# Mutating a minibinder against an ArsR family regulator

The target is an ArsR family transcriptional regulator from Verrucomicrobiota.

Target sequence: MIRCTGKLSGICRPGRPRRITLPAWRSARAVDNPSQLFKAFADTTRLRILNLLAQRDHCVCEFQGILRLPQPTISRHLAYLRRSGLVQEARYGKWIMYSLAEPRNEVHAALLHCVRGCFPKIDFLQRDIERDKKTKPILCR

Starting binder: GILDRLRDGRMSREEFLRINGEEFAGNPEYRALAEEYERIQDRYIEEEDPARIRRLERRDAVVNERMAEIQEEIFRAQ

Here is the predicted structure of the unmutated complex.
Amino acid sequence: MIRCTGKLSGICRPGRPRRITLPAWRSARAVDNPSQLFKAFADTTRLRILNLLAQRDHCVCEFQGILRLPQPTISRHLAYLRRSGLVQEARYGKWIMYSLAEPRNEVHAALLHCVRGCFPKIDFLQRDIERDKKTKPILCR
Amino acid sequence: GILDRLRDGRMSREEFLRINGEEFAGNPEYRALAEEYERIQDRYIEEEDPARIRRLERRDAVVNERMAEIQEEIFRAQ
């Protein structure tokens, strides 16, 4: 059901689909500062998370199964990545799905390009991708 | 539920996200919960005390459950 703003005819143009992003009221992101952006990448678990998100969106339970790490540990890294501006989330009822955020600047975009093109070639990150391929996704396309 | 509709193709992911952004942003209770959720996530990043972490986890679960209930209520009314 679609509600119209400013229209009375009962025929409305729906709003365009939009990616979920962090609210504008949130503070500045690490992606706006190259030093902070590199610090966000400087953790093995966060590299593993970013690598999997480059393949597809994931929920916390999928990360737990693939990375073999406790859910609180994964949740804290996801919170850090969200605050940094590298990751975004969408809430589907009780499920929270995570995706890579759209790049905000050229350094951010270049690092995402590296994640997509270079990370799969690193042995321990490739092993995570292989494990991911054996996981039935919570959401299908 | 919501997840079933998405899995069955009865609702696109983009349509869900549009409704979610439009309807929930205007819900004062959901907005207050979302703000609390963000404060909890920020505290998780830096908290080291196990007792405080457990309290954050309990509060996080309550906030997430209520936000999920509001989403289901709004989608049932669609």
């Amino acid at each position: 059901m679609i509600r119209c703003t400013g229209k009375l005819s009962g025929i409305c143009r729906p709003g365009r689909p939009r990616r979920i992003t962090l609210p504008a009221w949130r503070s500045a992101r690490a992606v706006d500062n190259p030093s902070q952006l590199f610090k966000a990448f400087a953790d093995t678990t966060r590299l593993r998370i970013l690598n999997l998100l480059a393949q597809r969106d994931h929920c916390v339970c999928e990360f737990q199964g693939i990375l073999r790490l406790p859910q609180p540990t994964i949740s804290r890294h996801l919170a850090y990545l969200r605050r940094s501006g590298l990751v975004q989330e969408a809430r589907y009822g009780k499920w929270i799905m995570y995706s890579l955020a759209e790049p905000r600047n050229e350094v951010h975009a270049a690092l995402l390009h590296c994640v997509r093109g270079c990370f799969p070639k690193i042995d321990f990150l490739q092993r995570d991708i292989e494990r991911d391929k054996k996981t039935k996704p919570i959401l299908c396309r | 539920g919501i997840l079933d509709r998405l899995r069955d193709g009865r609702m696109s992911r983009e349509e869900f996200l549009r409704i979610n952004g439009e309807e929930f942003a205007g819900n004062p209770e959901y907005r207050a919960l979302a703000e609390e959720y963000e404060r909890i996530q920020d505290r998780y990043i830096e908290e080291e005390d196990p007792a405080r972490i457990r309290r954050l986890e309990r509060r996080d679960a309550v906030v997430n459950e209520r936000m999920a209930e509001i989403q289901e209520e709004i989608f049932r009314a669609q």

None of these binders has been made or tested, so all structures and binding effects are predictions.

## Q to A at position 71

Q: Binder Q71, in helix 4, hydrogen-bonds to the backbone of target R91 and G93 and rests against R91. Does mutating it to A reduce predicted affinity?

A: Yes, it reduces it. The pose shifts and A71 only grazes target G93, probably because a methyl group cannot replace the amide's hydrogen bonds. The starting binder remains the parent, meaning the best design so far.

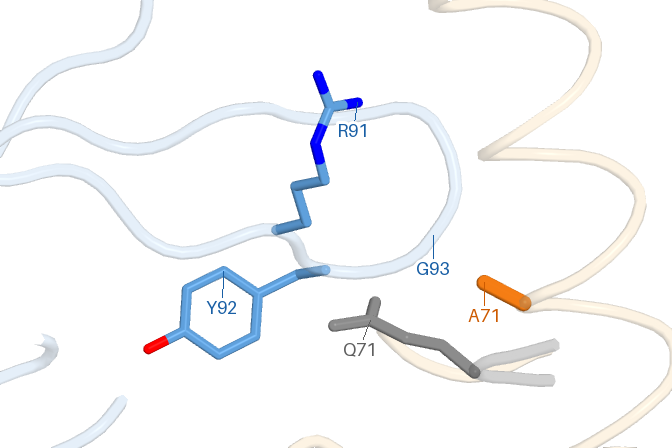
Q to A at position 71 near target R91, Y92 and G93, with the old side chain gray, the new one orange and target residues blue. In every panel, a dashed line is a polar contact in that particular model; the description keeps to bonds found in a majority of the models.

## E to M at position 38

Q: Binder E38, in helix 3, forms salt bridges with target R26 and R82 but lies near the like-charged target E89. For predicted binding, is M an upgrade or a downgrade?

A: A downgrade, and the parent stays. No reliable pose emerges, so the new contacts are unknown. A nonpolar side chain may be a poor partner for these arginines.

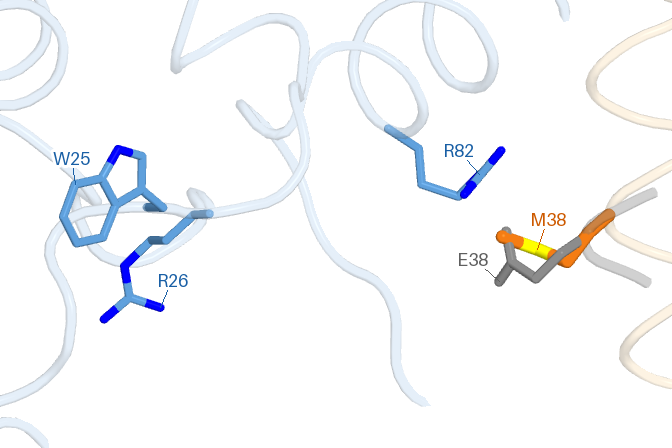
E to M at position 38, with target W25, R26 and R82.

## L to N at position 17

Q: Binder L17, in helix 2, packs against target I20. Would the N variant be expected to bind less well than the parent?

A: No, it should bind better, and it becomes the parent. The pose shifts, leaving N17 just brushing target P17 and R18. Binder R13 and E72 pick up target G15 and G93 respectively, while binder F16 leaves target R91. The benefit may come from this repositioning, since N17 itself touches so little.

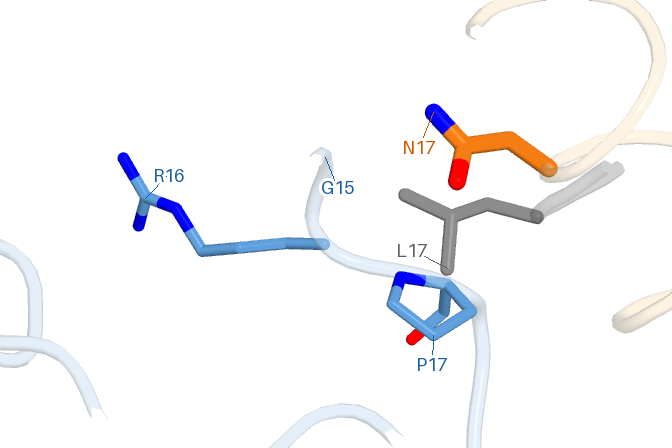
L to N at position 17, with the old binder overlaid on the new pose near target G15, R16 and P17.

## Y to W at position 37

Q: Binder Y37, in helix 3, touches target I2 and E89 and hydrogen-bonds to E89. With W here, is binding predicted to be more or less avid?

A: More avid, it seems, so W37 is carried forward. It lies against target R82 and E89, and its broader ring plausibly makes up for the lost hydrogen bond. Binder F24 gains target I20, binder I53 gains target P72, and binder Y44 moves its packing from target R76 to S75.

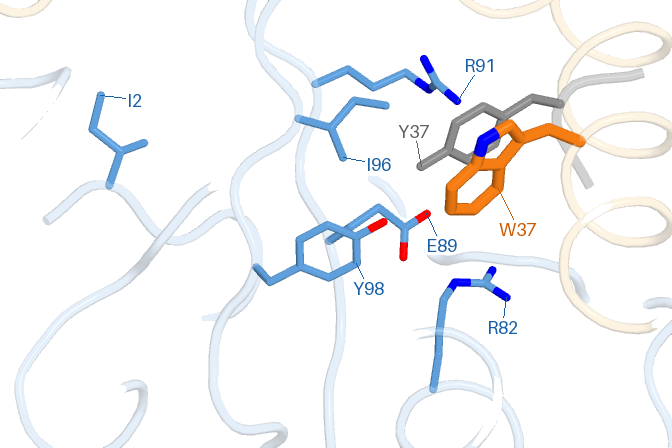
Y to W at position 37, with target R82, E89, R91, I96 and Y98.

## E to S at position 35

Q: Binder E35, in helix 3, has no lasting contact with the target. Is S likely to hurt the interaction?

A: No, the predicted interaction stays about the same, and the parent is kept. S35 makes no stable contact either, which suggests this position lies outside the interface.

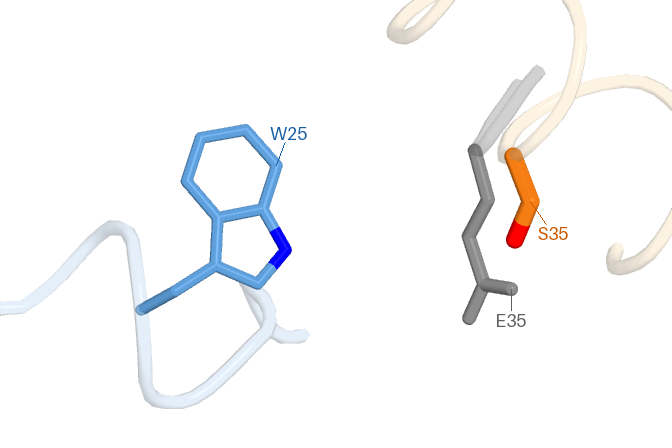
E to S at position 35, with target W25.

## E to R at position 47

Q: Binder E47, in the loop between helices 3 and 4, makes a backbone hydrogen bond to target R76. Does R reduce computed affinity?

A: Yes, it reduces it, so E47 stays. The hydrogen bond disappears and R47 puts a positive charge close to target R76. Repulsion between the two arginines is the likely cause.

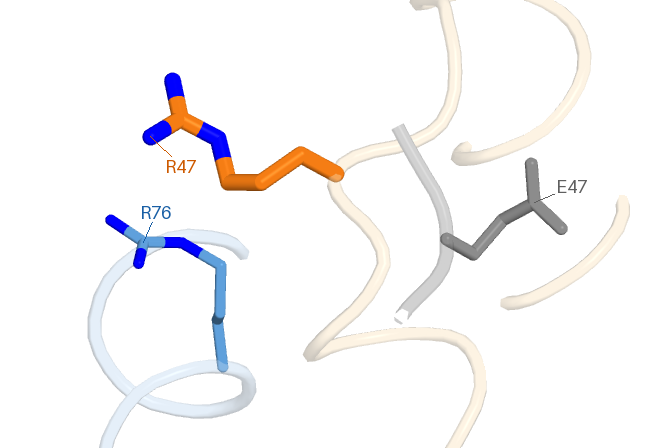
E to R at position 47, with target R76.

## D to Y at position 42

Q: Binder D42, in helix 3, only skims target R83 in the parent. Is Y an upgrade or a downgrade for modelled binding?

A: A downgrade, and it is dropped. Y42 packs against target W25 and R83, and binder R13 gains a salt bridge to target D57. But the pose shifts, and binder F24, Y44 and E72 lose target I20, S75 and G93 respectively. Accommodating the ring may cost more than it adds.

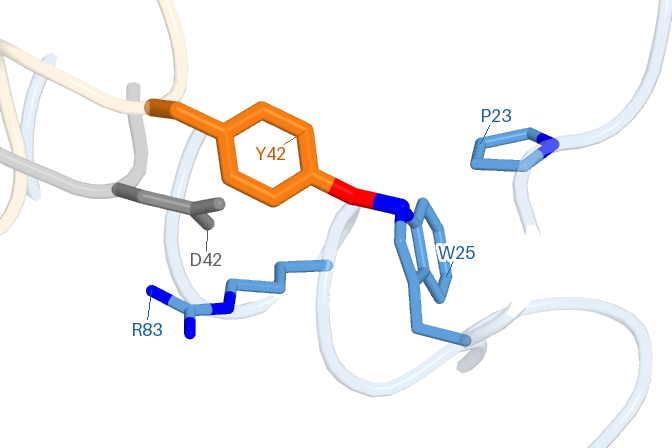
D to Y at position 42, with target P23, W25 and R83.

## E to Q at position 72

Q: Binder E72, in helix 4, rests against target G93. Would the Q variant bind less well than the parent?

A: Yes, less well by prediction, so E72 stays. Q72 has no persistent contact, and binder E47 loses its backbone bond to target R76. Removing a negative charge may matter against this arginine-rich target, though the contacts give no clear explanation.

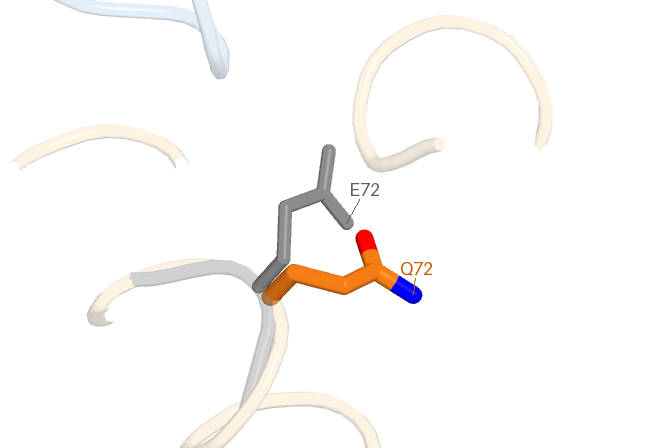
E to Q at position 72, with the old binder overlaid on the new pose and no target residue near enough to draw.

## N to E at position 64

Q: Binder N64, in helix 4, hydrogen-bonds to target R91. After mutation to E, does the binder hold the target more or less avidly?

A: Far less avidly, the prediction suggests, and N64 is retained. The complex has no trustworthy pose to inspect. Although glutamate might seem a natural partner for arginine, it is longer than asparagine and cannot donate a side-chain hydrogen bond; either difference could matter.

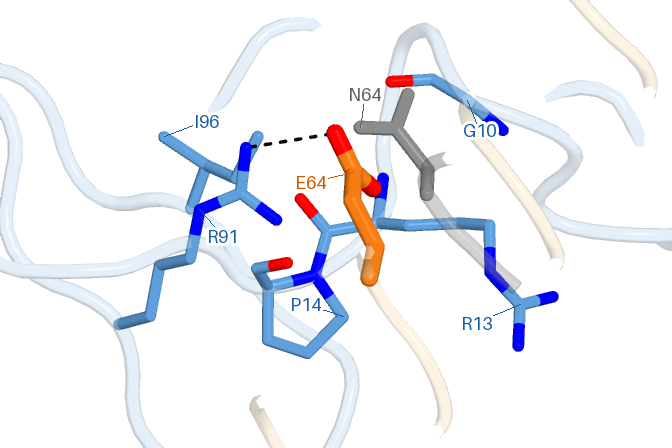
N to E at position 64, with target R13, P14, R91 and I96.

## E to Y at position 57

Q: Binder E57, in helix 4, packs against target P72. Is Y likely to hurt the interaction?

A: No, it is predicted to help, and this candidate becomes the parent. Y57 hydrogen-bonds to target Q71 and covers target Q71, P72 and S75. Binder Q41 gains target A79, and binder Y44 gains packing and a backbone bond with target R76. Tyrosine probably suits this helical patch by offering both a flat face for proline and a polar tip.

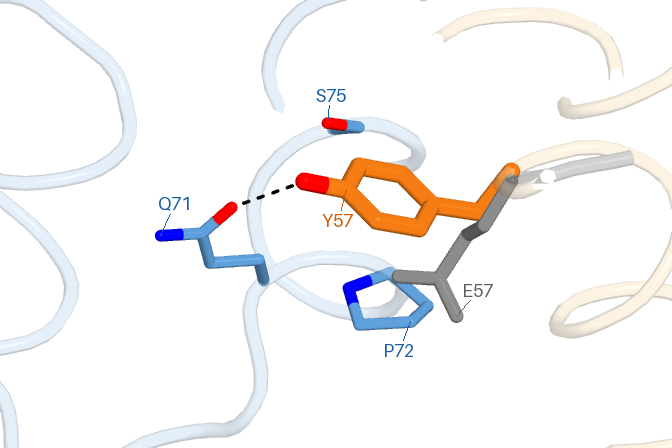
E to Y at position 57, with the old binder overlaid on the new pose near target Q71, P72 and S75.

## F to N at position 16

Q: Binder F16, in helix 2, lies against target P17 and Y92. Does N reduce predicted affinity?

A: No, it leaves it roughly as is, and the parent stands. In a shifted pose, N16 hydrogen-bonds to the backbone of target T21, while binder Q71 loses target R91 and binder E72 loses target G93. The new arrangement may offset these losses.

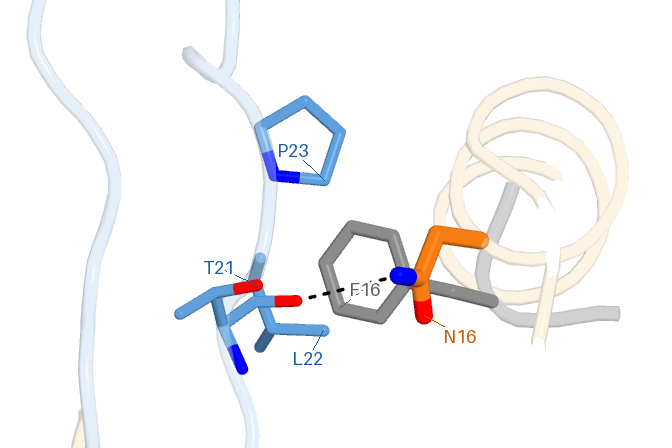
F to N at position 16, with the old binder overlaid on the new pose near target T21, L22 and P23.

## R to V at position 54

Q: Binder R54, in helix 4, touches target P72. For computed binding, is V an upgrade or a downgrade?

A: Neither; it is a sideways move and is not adopted. V54 still touches target P72, and binder D42 gains a salt bridge to target R26. The proline contact seems to need only some hydrocarbon surface, which both side chains supply.

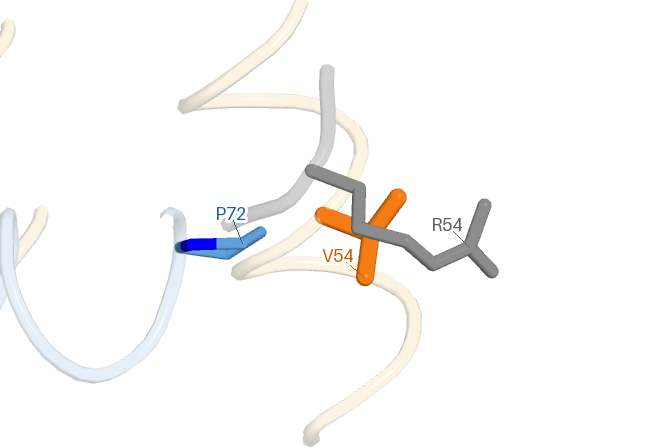
R to V at position 54, with target P72.

## E to A at position 48

Q: Binder E48, in the loop after helix 3, makes only glancing contact with target R76. Would the A variant bind less well than the parent?

A: No, it is expected to bind about as well, and the parent is unchanged. A48 has no regular contact, so the glutamate's light touch probably contributes little.

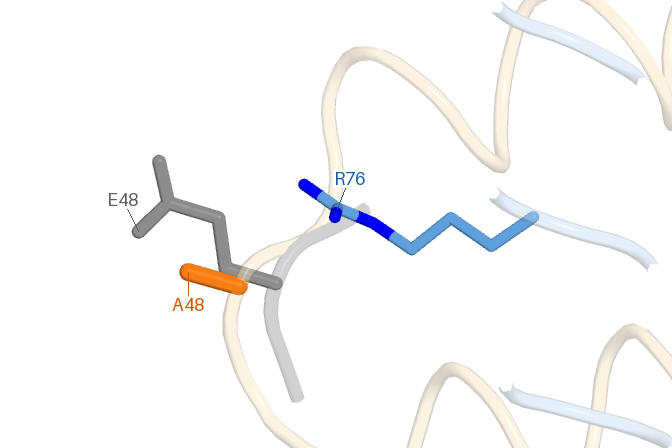
E to A at position 48, with target R76.

## Y to N at position 44

Q: Binder Y44, in helix 3, packs against target S75, R76 and A79 and makes a backbone hydrogen bond to R76. With N here, is modelled binding more or less avid?

A: Less avid, it seems, so Y44 stays. N44 keeps the backbone bond and adds another hydrogen bond to target R76, but no longer reaches S75 or A79. The pose shifts: binder E46 gains a salt bridge to target R83, while binder Q41 loses target A79 and binder I53 and R54 lose target P72. The ring's breadth appears more valuable than the added polar contacts.

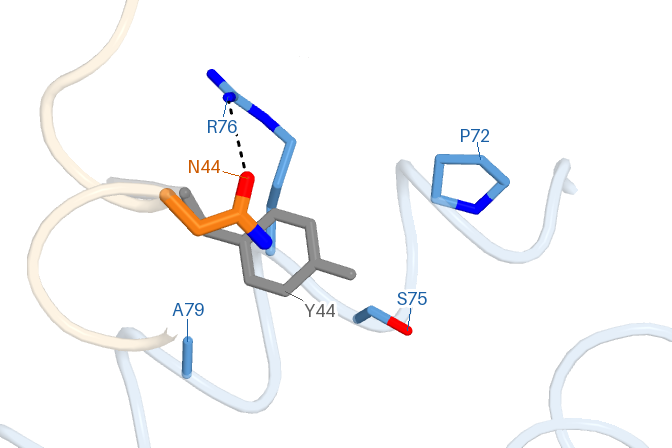
Y to N at position 44, with target P72, S75, R76 and A79.

## E to R at position 35

Q: Binder E35, in helix 3, still has no stable target contact. Is reversing its charge with R likely to hurt the interaction?

A: No, the computed interaction is about the same, and E35 remains. R35 finds no lasting partner. Like the serine mutation, this suggests the position has little influence on binding.

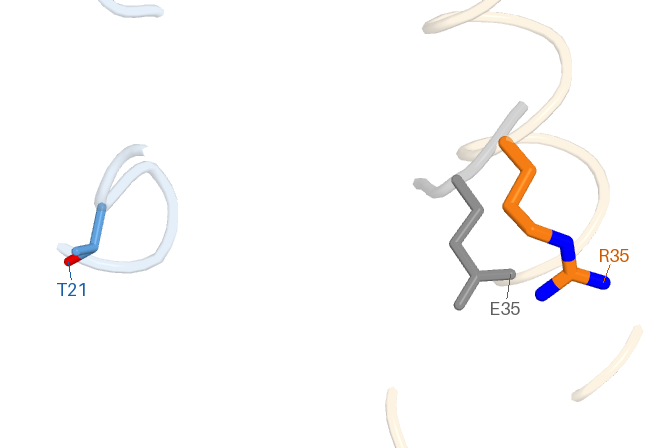
E to R at position 35, with target T21.

## L to F at position 6

Q: Binder L6, in helix 1, packs against target Y92. Does F reduce expected affinity?

A: No, it leaves it about level, so the parent is kept. The pose shifts, and F6 packs against target R18 and makes a backbone bond to it. Binder I2 and F16 leave target Y92, and binder L3 trades target W95 for I20. This end of the binder seems to have comparable alternative placements.

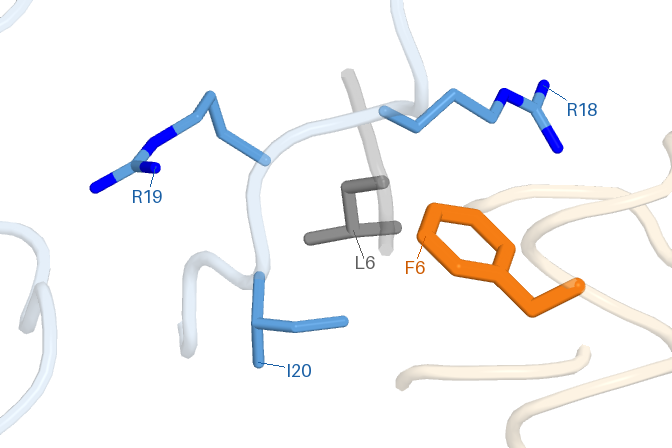
L to F at position 6, with the old binder overlaid on the new pose near target R18, R19 and I20.

## E to Q at position 38

Q: Binder E38, in helix 3, now has a single salt bridge, to target R82. Is Q an upgrade or a downgrade for predicted binding?

A: Neither, and E38 stays. Q38 hydrogen-bonds to target R82 instead. Alongside the methionine result in an earlier parent, this suggests that a polar partner for the arginine matters more than a full charge.

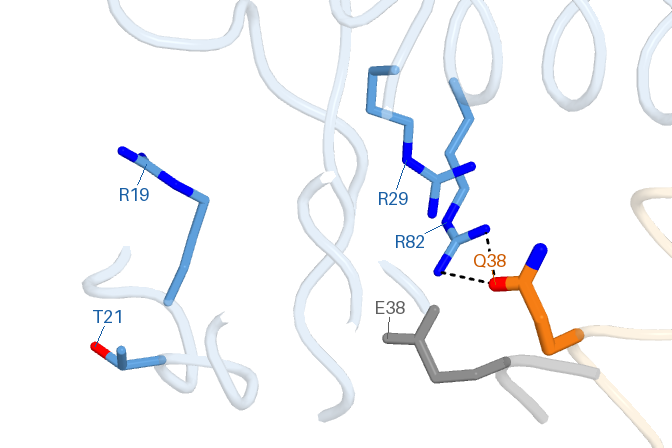
E to Q at position 38, with target R19, T21, R29 and R82.

## Q to Y at position 41

Q: Binder Q41, in helix 3, rests against target A79. Would the Y variant bind less well than the parent?

A: Yes, it is predicted to bind less well, and Q41 is retained. Y41 keeps target A79, adds packing with target R82 and hydrogen-bonds to target Y98. These contacts do not explain the decline, though the ring may be too bulky here.

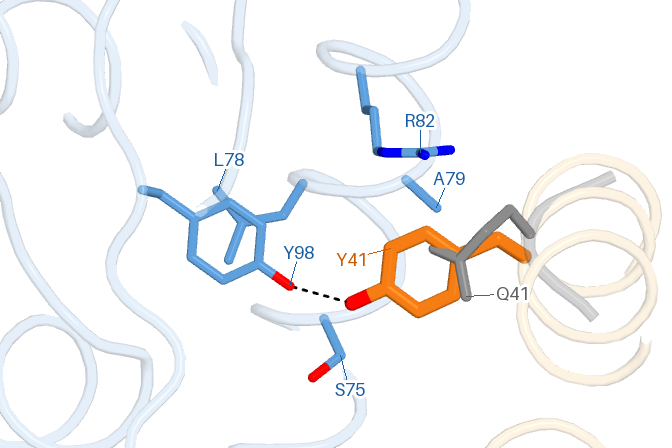
Q to Y at position 41, with target S75, A79, R82 and Y98.

## The resulting design

The best design carries L to N at position 17, Y to W at position 37 and E to Y at position 57. It is predicted to bind far better than the starting binder, with a confidently modelled interface.

Final binder: GILDRLRDGRMSREEFNRINGEEFAGNPEYRALAEEWERIQDRYIEEEDPARIRRLYRRDAVVNERMAEIQEEIFRAQ

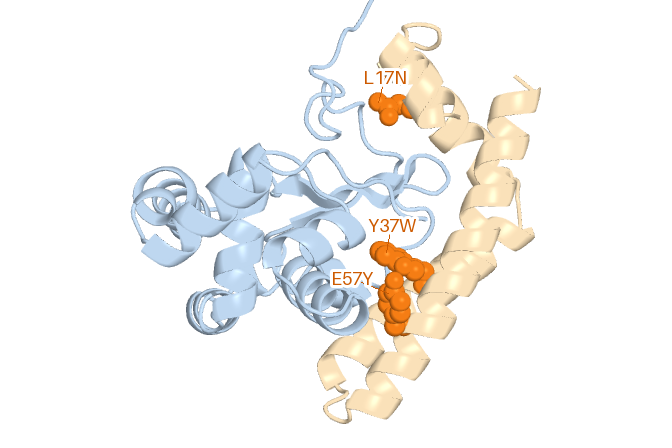
The final complex, with the target pale blue, the binder pale orange and side chains that differ from the start as orange spheres.

## What this target wants from a binder

The predictions favor aromatic side chains along the target helix from Q71 to R83: binder Y57 over target Q71, P72 and S75, binder Y44 over target S75, R76 and A79, and binder W37 against target R82 and the strand residue E89. Binder I45 and I53 add nonpolar packing, though neither was varied.

At the target's strands, the predictions favor amides, with binder N64 bonding to target R91 and binder Q71 to the backbone of target R91 and G93. They also favor E or Q at binder position 38, facing target R82, N over L at position 17, and keeping E72. Binder positions 6, 16, 35, 48 and 54 tolerate the mutations tried.

The predictions disfavor E at binder position 64 most strongly. They also argue against R at position 47 beside target R76, M at 38, shrinking Y44 or Q71, and tyrosine at 41 or 42, where added contacts come with weaker predicted binding.